A phenylalanine on a loop of the target, a bacterial DUF6883 domain-containing protein, meets both chains of the starting antibody Fv. Around it lie hydrophobic strand residues, a second loop and a helical stretch rich in charged side chains.

Target sequence: MKLPKDAVISQDKLLRYLLLPREENDKARFLALAGYTLANWEVLEYDLRQLIAKREVSGVEASPFGTKYEVRGSLTGPNGKVLHVVTVWIKLEATGETRFVTLFPDREVAR

Starting antibody: VH: QITLKESGPTLVKPTQTLTLTCTFSGFSISSSYVAASWIRQPPGKALEWLASIASSDKKFYNPSLKSRLTVTKDTSKNQVVLTMTNMDPVDTATYYCARVGYIGFDYWGQGTLVTVSS VL: DIQMTQSPSSLSTSVGDRVTITCRASQDIEDFLAWYQQKPGKAPKLLIYDNYKLQSGVASRFSGSGSGTDFTFTISSLQPEDVATYFCQQQYRSTVTFGQGTKLEIK

The two are predicted to dock like this:
Amino acid sequence: MKLPKDAVISQDKLLRYLLLPREENDKARFLALAGYTLANWEVLEYDLRQLIAKREVSGVEASPFGTKYEVRGSLTGPNGKVLHVVTVWIKLEATGETRFVTLFPDREVAR
Amino acid sequence: QITLKESGPTLVKPTQTLTLTCTFSGFSISSSYVAASWIRQPPGKALEWLASIASSDKKFYNPSLKSRLTVTKDTSKNQVVLTMTNMDPVDTATYYCARVGYIGFDYWGQGTLVTVSS
Amino acid sequence: DIQMTQSPSSLSTSVGDRVTITCRASQDIEDFLAWYQQKPGKAPKLLIYDNYKLQSGVASRFSGSGSGTDFTFTISSLQPEDVATYFCQQQYRSTVTFGQGTKLEIK
């Protein structure tokens, strides 16, 4: 199965969480390896949409607050480097909306 | 305006079964996106999640208490019901029902104190 | 099991002061964190959801931040009506756990 095309990717999630430059933000450092920054955040949004358009759900976990889905794939960043990621999405119990939660390195794939 | 109200006994003897009812007002629990939870708080202690029931009727239970808990819906009465078996004095607490929100519990009942005592 | 450890357990400070309360999760819980205020004899009130988002009707002096396993709740300028106990809550997996609470008082 694939996630819906209209899954929500919050601008705040990208700007205030994933790409925020702080000393303790391992996700921002990881994404920066491929050239993703606050300045080009729209590229990350686009690439995440392309990933769920091309890749099927690889994991499912139900919870009281919704169903979480994992989608594994590759991001080719603005500098041409490839990141292998697990992206996490949730279909919310309260609204039925599917939205982006987070991503992390896919450790099952050699870098 | 959405409100939730807990009802049931306030005094229960050890070994008895507790049944609590949460009545929703201002919203229908038969709607596609309504889920409810039960949370308790012993006097002066932390909150403890007990059970949740999703709009699809899927149920989730605290693993440490699962064998004692049942959560159900009665859509005709707009109610969610919790049953907890084999009550013990350590189960003395205020019992809350709450609506599952976007993230977190966005509406809470006032709570009902249940005392378990000989 | 995901454990939530709050710090400090109690805090006494003055009106107008900045208040900081922390929660540490025993594993990465992403943004699946909420903060609650509870006044004596009352049900908890949701203040912050999704780690940093302000619930509708909540004053802007309240905020949440953090990353990984370390989360921070801040009151930018303490008001008299903010005397309460504050709890964090995680919902990352199929279970829910709460922090043990931080009792906030005014000197």

Numbering runs sequentially along each chain. All structures, and every gain, loss or neutral effect described, are computational estimates rather than measurements. Each candidate is built on the best design so far, called the template.

## Candidate 1

Heavy-chain phenylalanine 60 changes to tryptophan, and light-chain serine 94 to methionine. The phenylalanine rests on target Ala62, Ser63 and Pro64, a stretch the serine only grazes. The candidate ranks far lower and is discarded. No reliable bound structure emerges, though two enlarged side chains may be crowding the same surface.

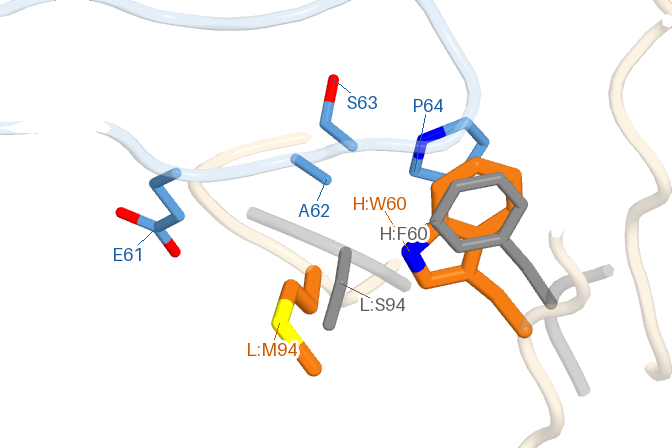
Heavy-chain phenylalanine 60 to tryptophan and light-chain serine 94 to methionine, with old side chains gray, new ones orange and target Glu61 through Pro64 blue. Dashes in these pictures mark polar contacts in a single prediction; the description keeps to bonds found in a majority of the models.

## Candidate 2

The mutations are heavy-chain tyrosine 102 to glutamate and light-chain tyrosine 52 to phenylalanine. Tyr102 touches target Leu92 and hydrogen-bonds to Arg99, while Tyr52 skims the helical stretch. The modelled interface improves greatly, and both mutations enter the template.

Glu102 forms a salt bridge with target Arg99, and Phe52 settles against target Asp12, Lys13, Arg16 and Tyr17. Charge pairing may help, as may a closer fit of the ring without its hydroxyl, but this candidate cannot separate the two.

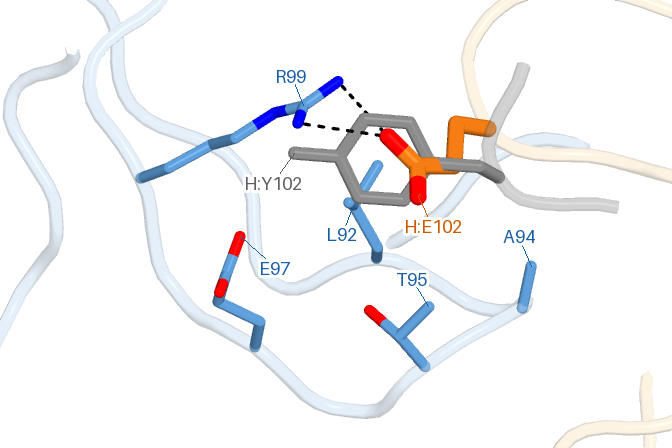
Heavy-chain tyrosine 102 to glutamate, near target Leu92, Thr95 and Arg99.

## Candidate 3

Light-chain asparagine 51 changes to glycine, and serine 94 to proline. The original residues brush target Tyr17 and Glu61 through Pro64, respectively. The pair is predicted to impair binding and is dropped. Pro94 meets target Glu61, Gly51 makes no lasting contact, and light-chain Asp31 loses its hydrogen bond to target Tyr17. Altered backbone flexibility may be shifting the loops.

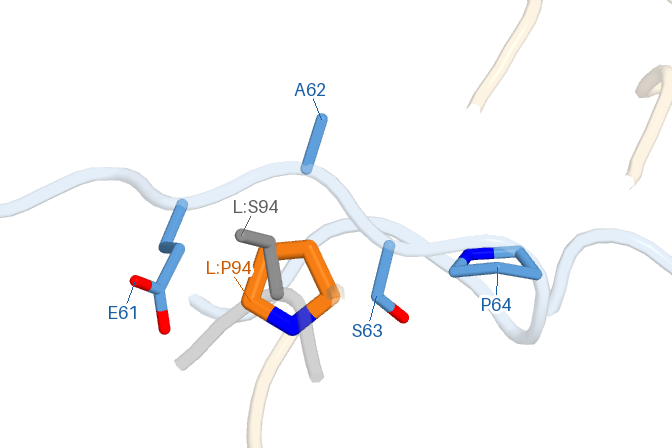
Light-chain serine 94 to proline, beside target Glu61 through Pro64.

## Candidate 4

Light-chain glutamate 30 changes to leucine, aspartate 31 to serine, and glutamine 91 to serine. Glu30 pairs with target Lys68 and touches Phe104, but lies near the similarly charged Glu70. Asp31 bonds with target Tyr17, Thr102 and Lys27, and Gln91 contacts the target's loop phenylalanine, Phe65. This candidate comes out ahead in the prediction and becomes the template.

Leu30 covers target Val88, Thr102 and Phe104. Ser31 hydrogen-bonds to target Lys13, and Ser91 stays against Phe65. Leucine plausibly suits this largely nonpolar patch better than a carboxylate does, although the gain belongs to the mutations as a group.

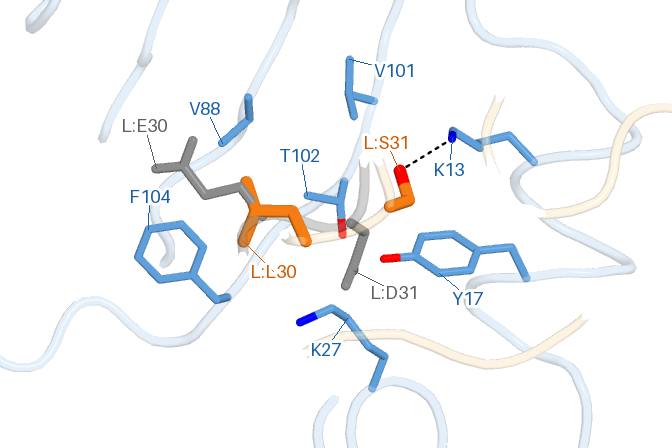
Light-chain glutamate 30 to leucine and aspartate 31 to serine, with target Lys13, Tyr17, Val88, Thr102 and Phe104.

## Candidate 5

Light-chain phenylalanine 32 changes to tyrosine, and lysine 53 to glutamate. Phe32 lies against target Lys68 and Val101, and Lys53 sits near the target's positive Arg99. The modelled interface deteriorates sharply, so the template stands.

Tyr32 keeps the ring's contacts and adds target Val88, perhaps at the cost of burying a hydroxyl. Glu53 lies near target Asp12, which loses contact with light-chain Phe52. The charge reversal appears to trade one repulsion for another.

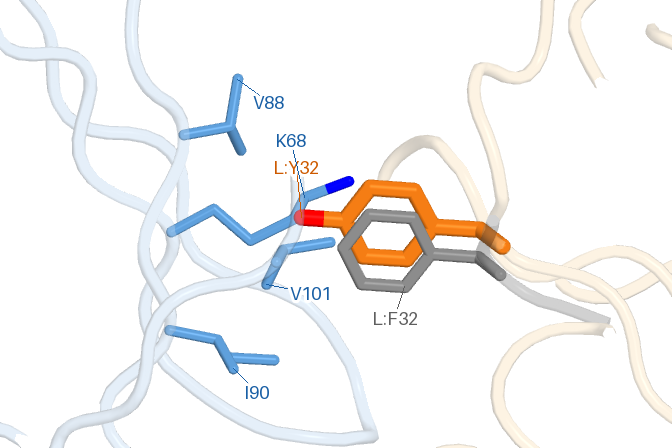
Light-chain phenylalanine 32 to tyrosine, among target Lys68, Val88, Ile90 and Val101.

## Candidate 6

Heavy-chain isoleucine 103 changes to leucine, and light-chain tyrosine 92 to valine. Ile103 touches target Leu92, while Tyr92 leans on target Lys68 and makes a backbone hydrogen bond to it. The candidate ranks higher, and both mutations are kept. Leu103 reaches target Phe65 as well as Leu92. Val92 preserves the backbone bond, suggesting that the aromatic ring is dispensable.

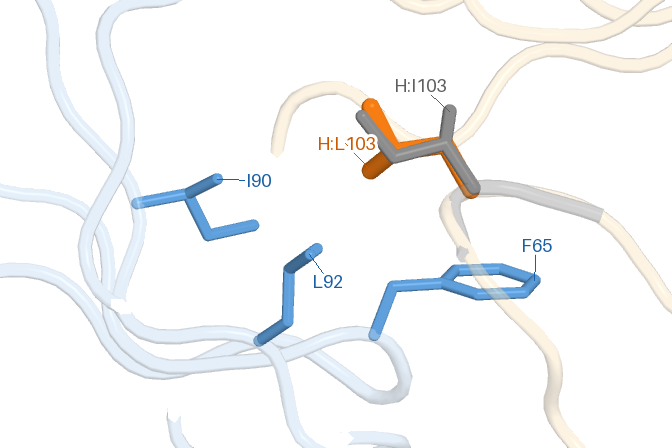
Heavy-chain isoleucine 103 to leucine, with target Phe65, Ile90 and Leu92.

## Candidate 7

Light-chain arginine 93, which contacts target Glu61, changes to glycine, and light-chain valine 96, on target Pro64, to isoleucine. The ranking is essentially unchanged, and neither is adopted. Gly93 largely lets go of Glu61, while Ile96 extends to target Phe65. The effects may cancel, or both may be small.

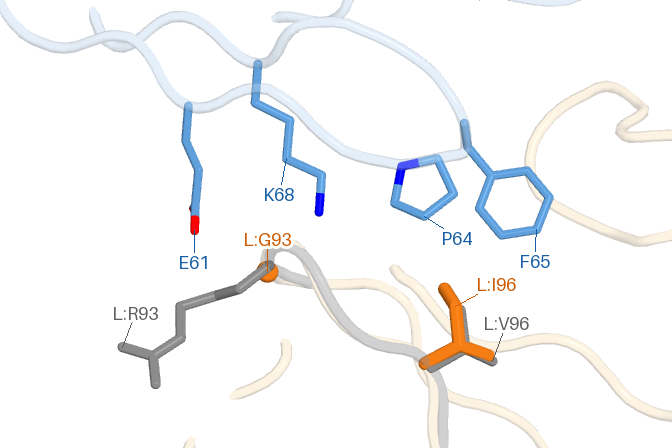
Light-chain arginine 93 to glycine and valine 96 to isoleucine, with target Glu61, Pro64, Phe65 and Lys68.

## Candidate 8

Heavy-chain alanine 35 changes to glycine, and lysine 58 to glutamine. The originals touch target Glu93 and Ala62, respectively. The candidate comes out level in the prediction, leaving the template in place. Both contacts fade, while heavy-chain Val100 picks up Glu93, so neither seems essential.

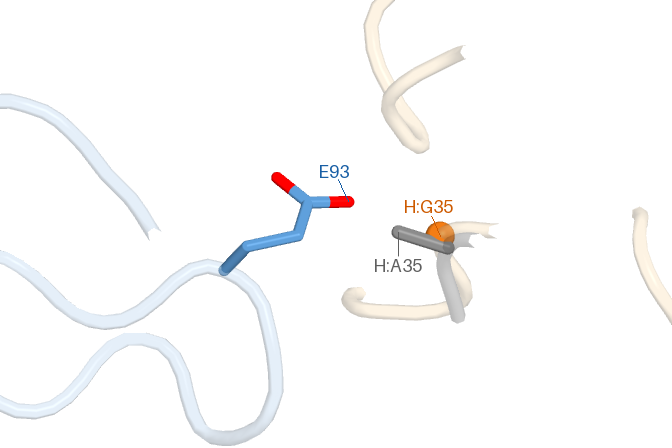
Heavy-chain alanine 35 to glycine, beside target Glu93.

## Candidate 9

Heavy-chain serine 32 to proline and lysine 58 to glutamine accompany light-chain valine 96 to isoleucine. Ser32 has no stable target contact, whereas Lys58 meets target Ala62 and Val96 meets Pro64. Predicted binding holds steady, and the template is retained. Pro32 remains unengaged, Gln58 loosens from Ala62, and Ile96 adds target Phe65, apparently to little net effect.

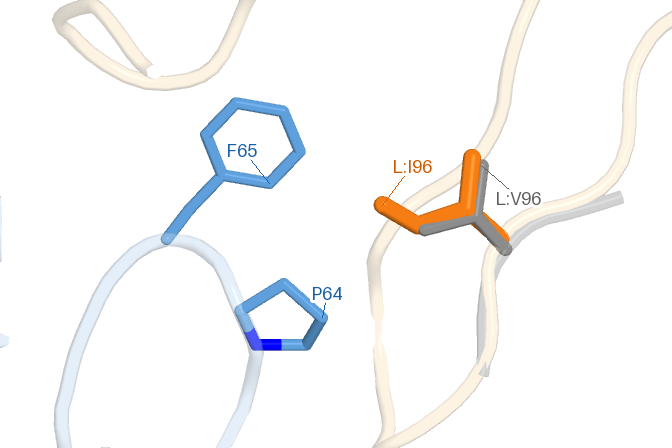
Light-chain valine 96 to isoleucine, against target Pro64 and Phe65.

## Candidate 10

Light-chain lysine 53, near target Arg99, changes to isoleucine, and light-chain arginine 93, on target Glu61, to glycine. The candidate ranks alongside the template and is set aside. Ile53 only skims target Asp12, and Gly93 scarcely reaches Glu61. Removing the like-charge pairing brings no evident gain, so that repulsion may be mild.

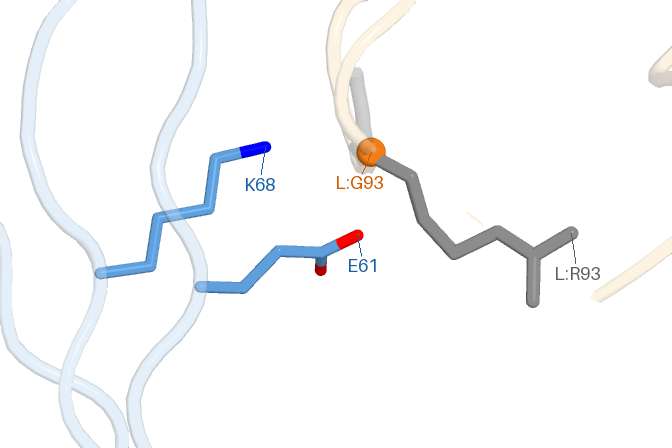
Light-chain arginine 93 to glycine, near target Glu61 and Lys68.

## Candidate 11

Heavy-chain alanine 35 to glycine is paired with light-chain valine 96 to isoleucine, at positions touching target Glu93 and Pro64, respectively. The modelled interface neither improves nor deteriorates appreciably, and the template stays. Gly35 loosens from Glu93 and Ile96 again gains target Phe65, suggesting that added contact there is not enough.

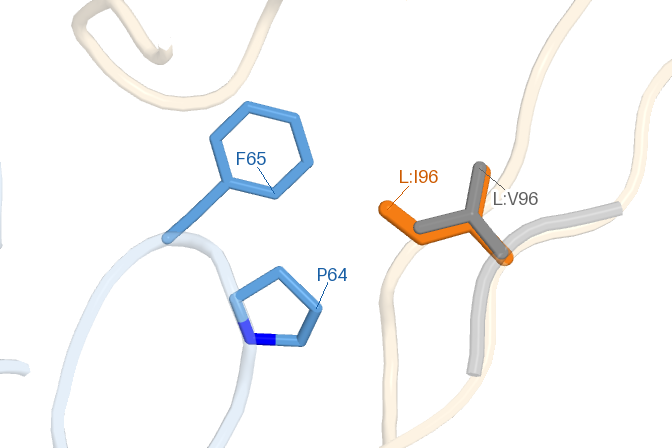
Light-chain valine 96 to isoleucine, with target Pro64 and Phe65.

## Candidate 12

Heavy-chain glutamate 102 reverts to tyrosine, and leucine 103 to isoleucine. Glu102 pairs with target Arg99, and Leu103 spans target Phe65 and Leu92. The candidate ranks about the same, so the template keeps Glu102 and Leu103.

Tyr102 replaces the salt bridge with a hydrogen bond, and Ile103 makes only glancing contact. By inference, the earlier gains may owe more to the accompanying mutations, which introduced light-chain Phe52 and Val92, although neither is tested alone.

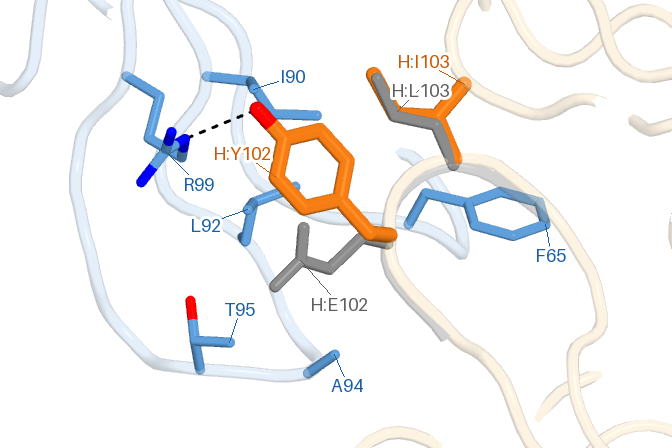
Heavy-chain glutamate 102 to tyrosine and leucine 103 to isoleucine, with target Phe65, Leu92 and Arg99.

## Candidate 13

Heavy-chain aspartate 57 to glycine joins light-chain arginine 93 to glycine and valine 96 to isoleucine. Asp57 has no persistent target partner, while the others touch target Glu61 and Pro64. The prediction is about even, and nothing carries forward. Gly93 gives up most of its contact as Ile96 gains target Phe65. Gly57 stays unengaged, which may explain its tolerance.

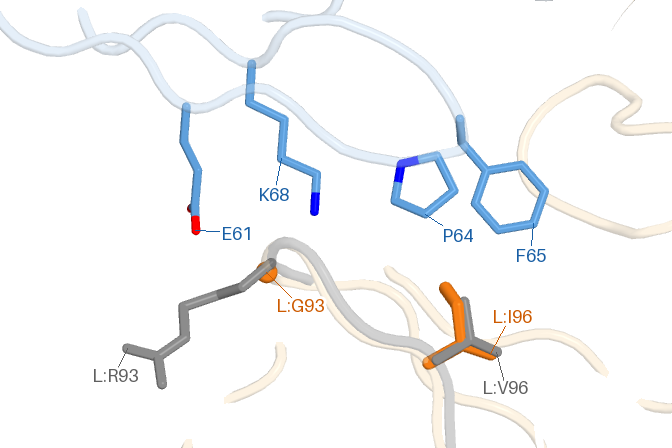
Light-chain arginine 93 to glycine and valine 96 to isoleucine, near target Glu61, Pro64, Phe65 and Lys68.

## Candidate 14

Heavy-chain serine 55 changes to arginine, and valine 100 to tyrosine. Ser55 hydrogen-bonds to target Glu93, and Val100 rests on target Phe65. The candidate comes out behind in the prediction and is rejected.

Arg55 gains a salt bridge to Glu93, and Tyr100 spreads across target Pro64, Phe65 and Glu93, while heavy-chain Glu102 loses target Thr95. These contacts do not readily explain the decline, though crowding is possible.

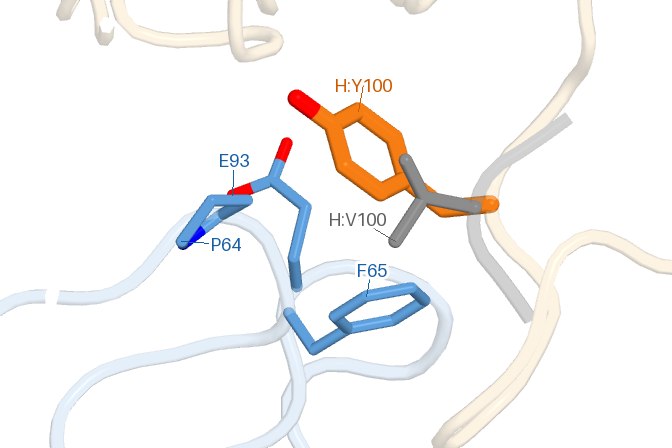
Heavy-chain valine 100 to tyrosine, among target Pro64, Phe65 and Glu93.

## Candidate 15

Heavy-chain serine 32 to proline and lysine 58 to glutamine are combined with light-chain arginine 93 to glycine. Ser32 lacks a steady partner, Lys58 touches target Ala62, and Arg93 touches target Glu61. Predicted binding hardly moves, and the template remains. Pro32 and Gln58 offer little contact, while light-chain Gly93 and Ser91 make backbone hydrogen bonds to target Lys68, possibly offsetting the lost packing.

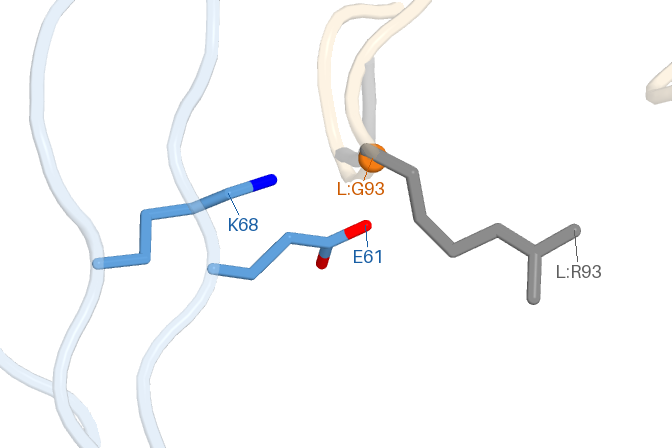
Light-chain arginine 93 to glycine, with target Glu61 and Lys68.

## The resulting design

Candidate 6 is the best overall, ranking far higher than the start, with a confidently predicted interface. It carries heavy-chain Glu102 and Leu103, and light-chain Leu30, Ser31, Phe52, Ser91 and Val92.

Final antibody: VH: QITLKESGPTLVKPTQTLTLTCTFSGFSISSSYVAASWIRQPPGKALEWLASIASSDKKFYNPSLKSRLTVTKDTSKNQVVLTMTNMDPVDTATYYCARVGELGFDYWGQGTLVTVSS VL: DIQMTQSPSSLSTSVGDRVTITCRASQDILSFLAWYQQKPGKAPKLLIYDNFKLQSGVASRFSGSGSGTDFTFTISSLQPEDVATYFCQQSVRSTVTFGQGTKLEIK

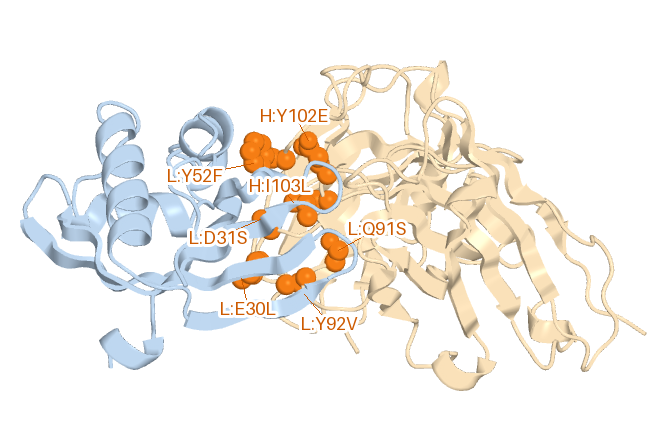
The final complex, with the target pale blue, the antibody pale orange and side chains that differ from the start as orange spheres.

The predictions favor hydrophobic light-chain side chains on the strands and helical stretch: Leu30 over target Val88 and Phe104, Phe32 against Val88 and Val101, and Phe52 beside Lys13 and Tyr17. Small residues suffice at light-chain positions 31, 91 and 92. Around target Pro64 and Phe65, the favored design keeps a nonpolar enclosure of heavy-chain Phe60, Val100, Leu103 and Phe105 with light-chain Val96.

Its polar anchors join heavy-chain Ser55 to target Glu93, light-chain Asp50 to target Lys13, and the backbone of light-chain Val92 to target Lys68. Either glutamate or tyrosine appears acceptable at heavy-chain position 102, opposite target Arg99.

The predictions disfavor added bulk around the target's Pro64 and Glu93 loops, light-chain Gly51 with Pro94, and a hydroxyl on light-chain Phe32 combined with an acid near target Asp12. Each caution rests on mutations made in pairs.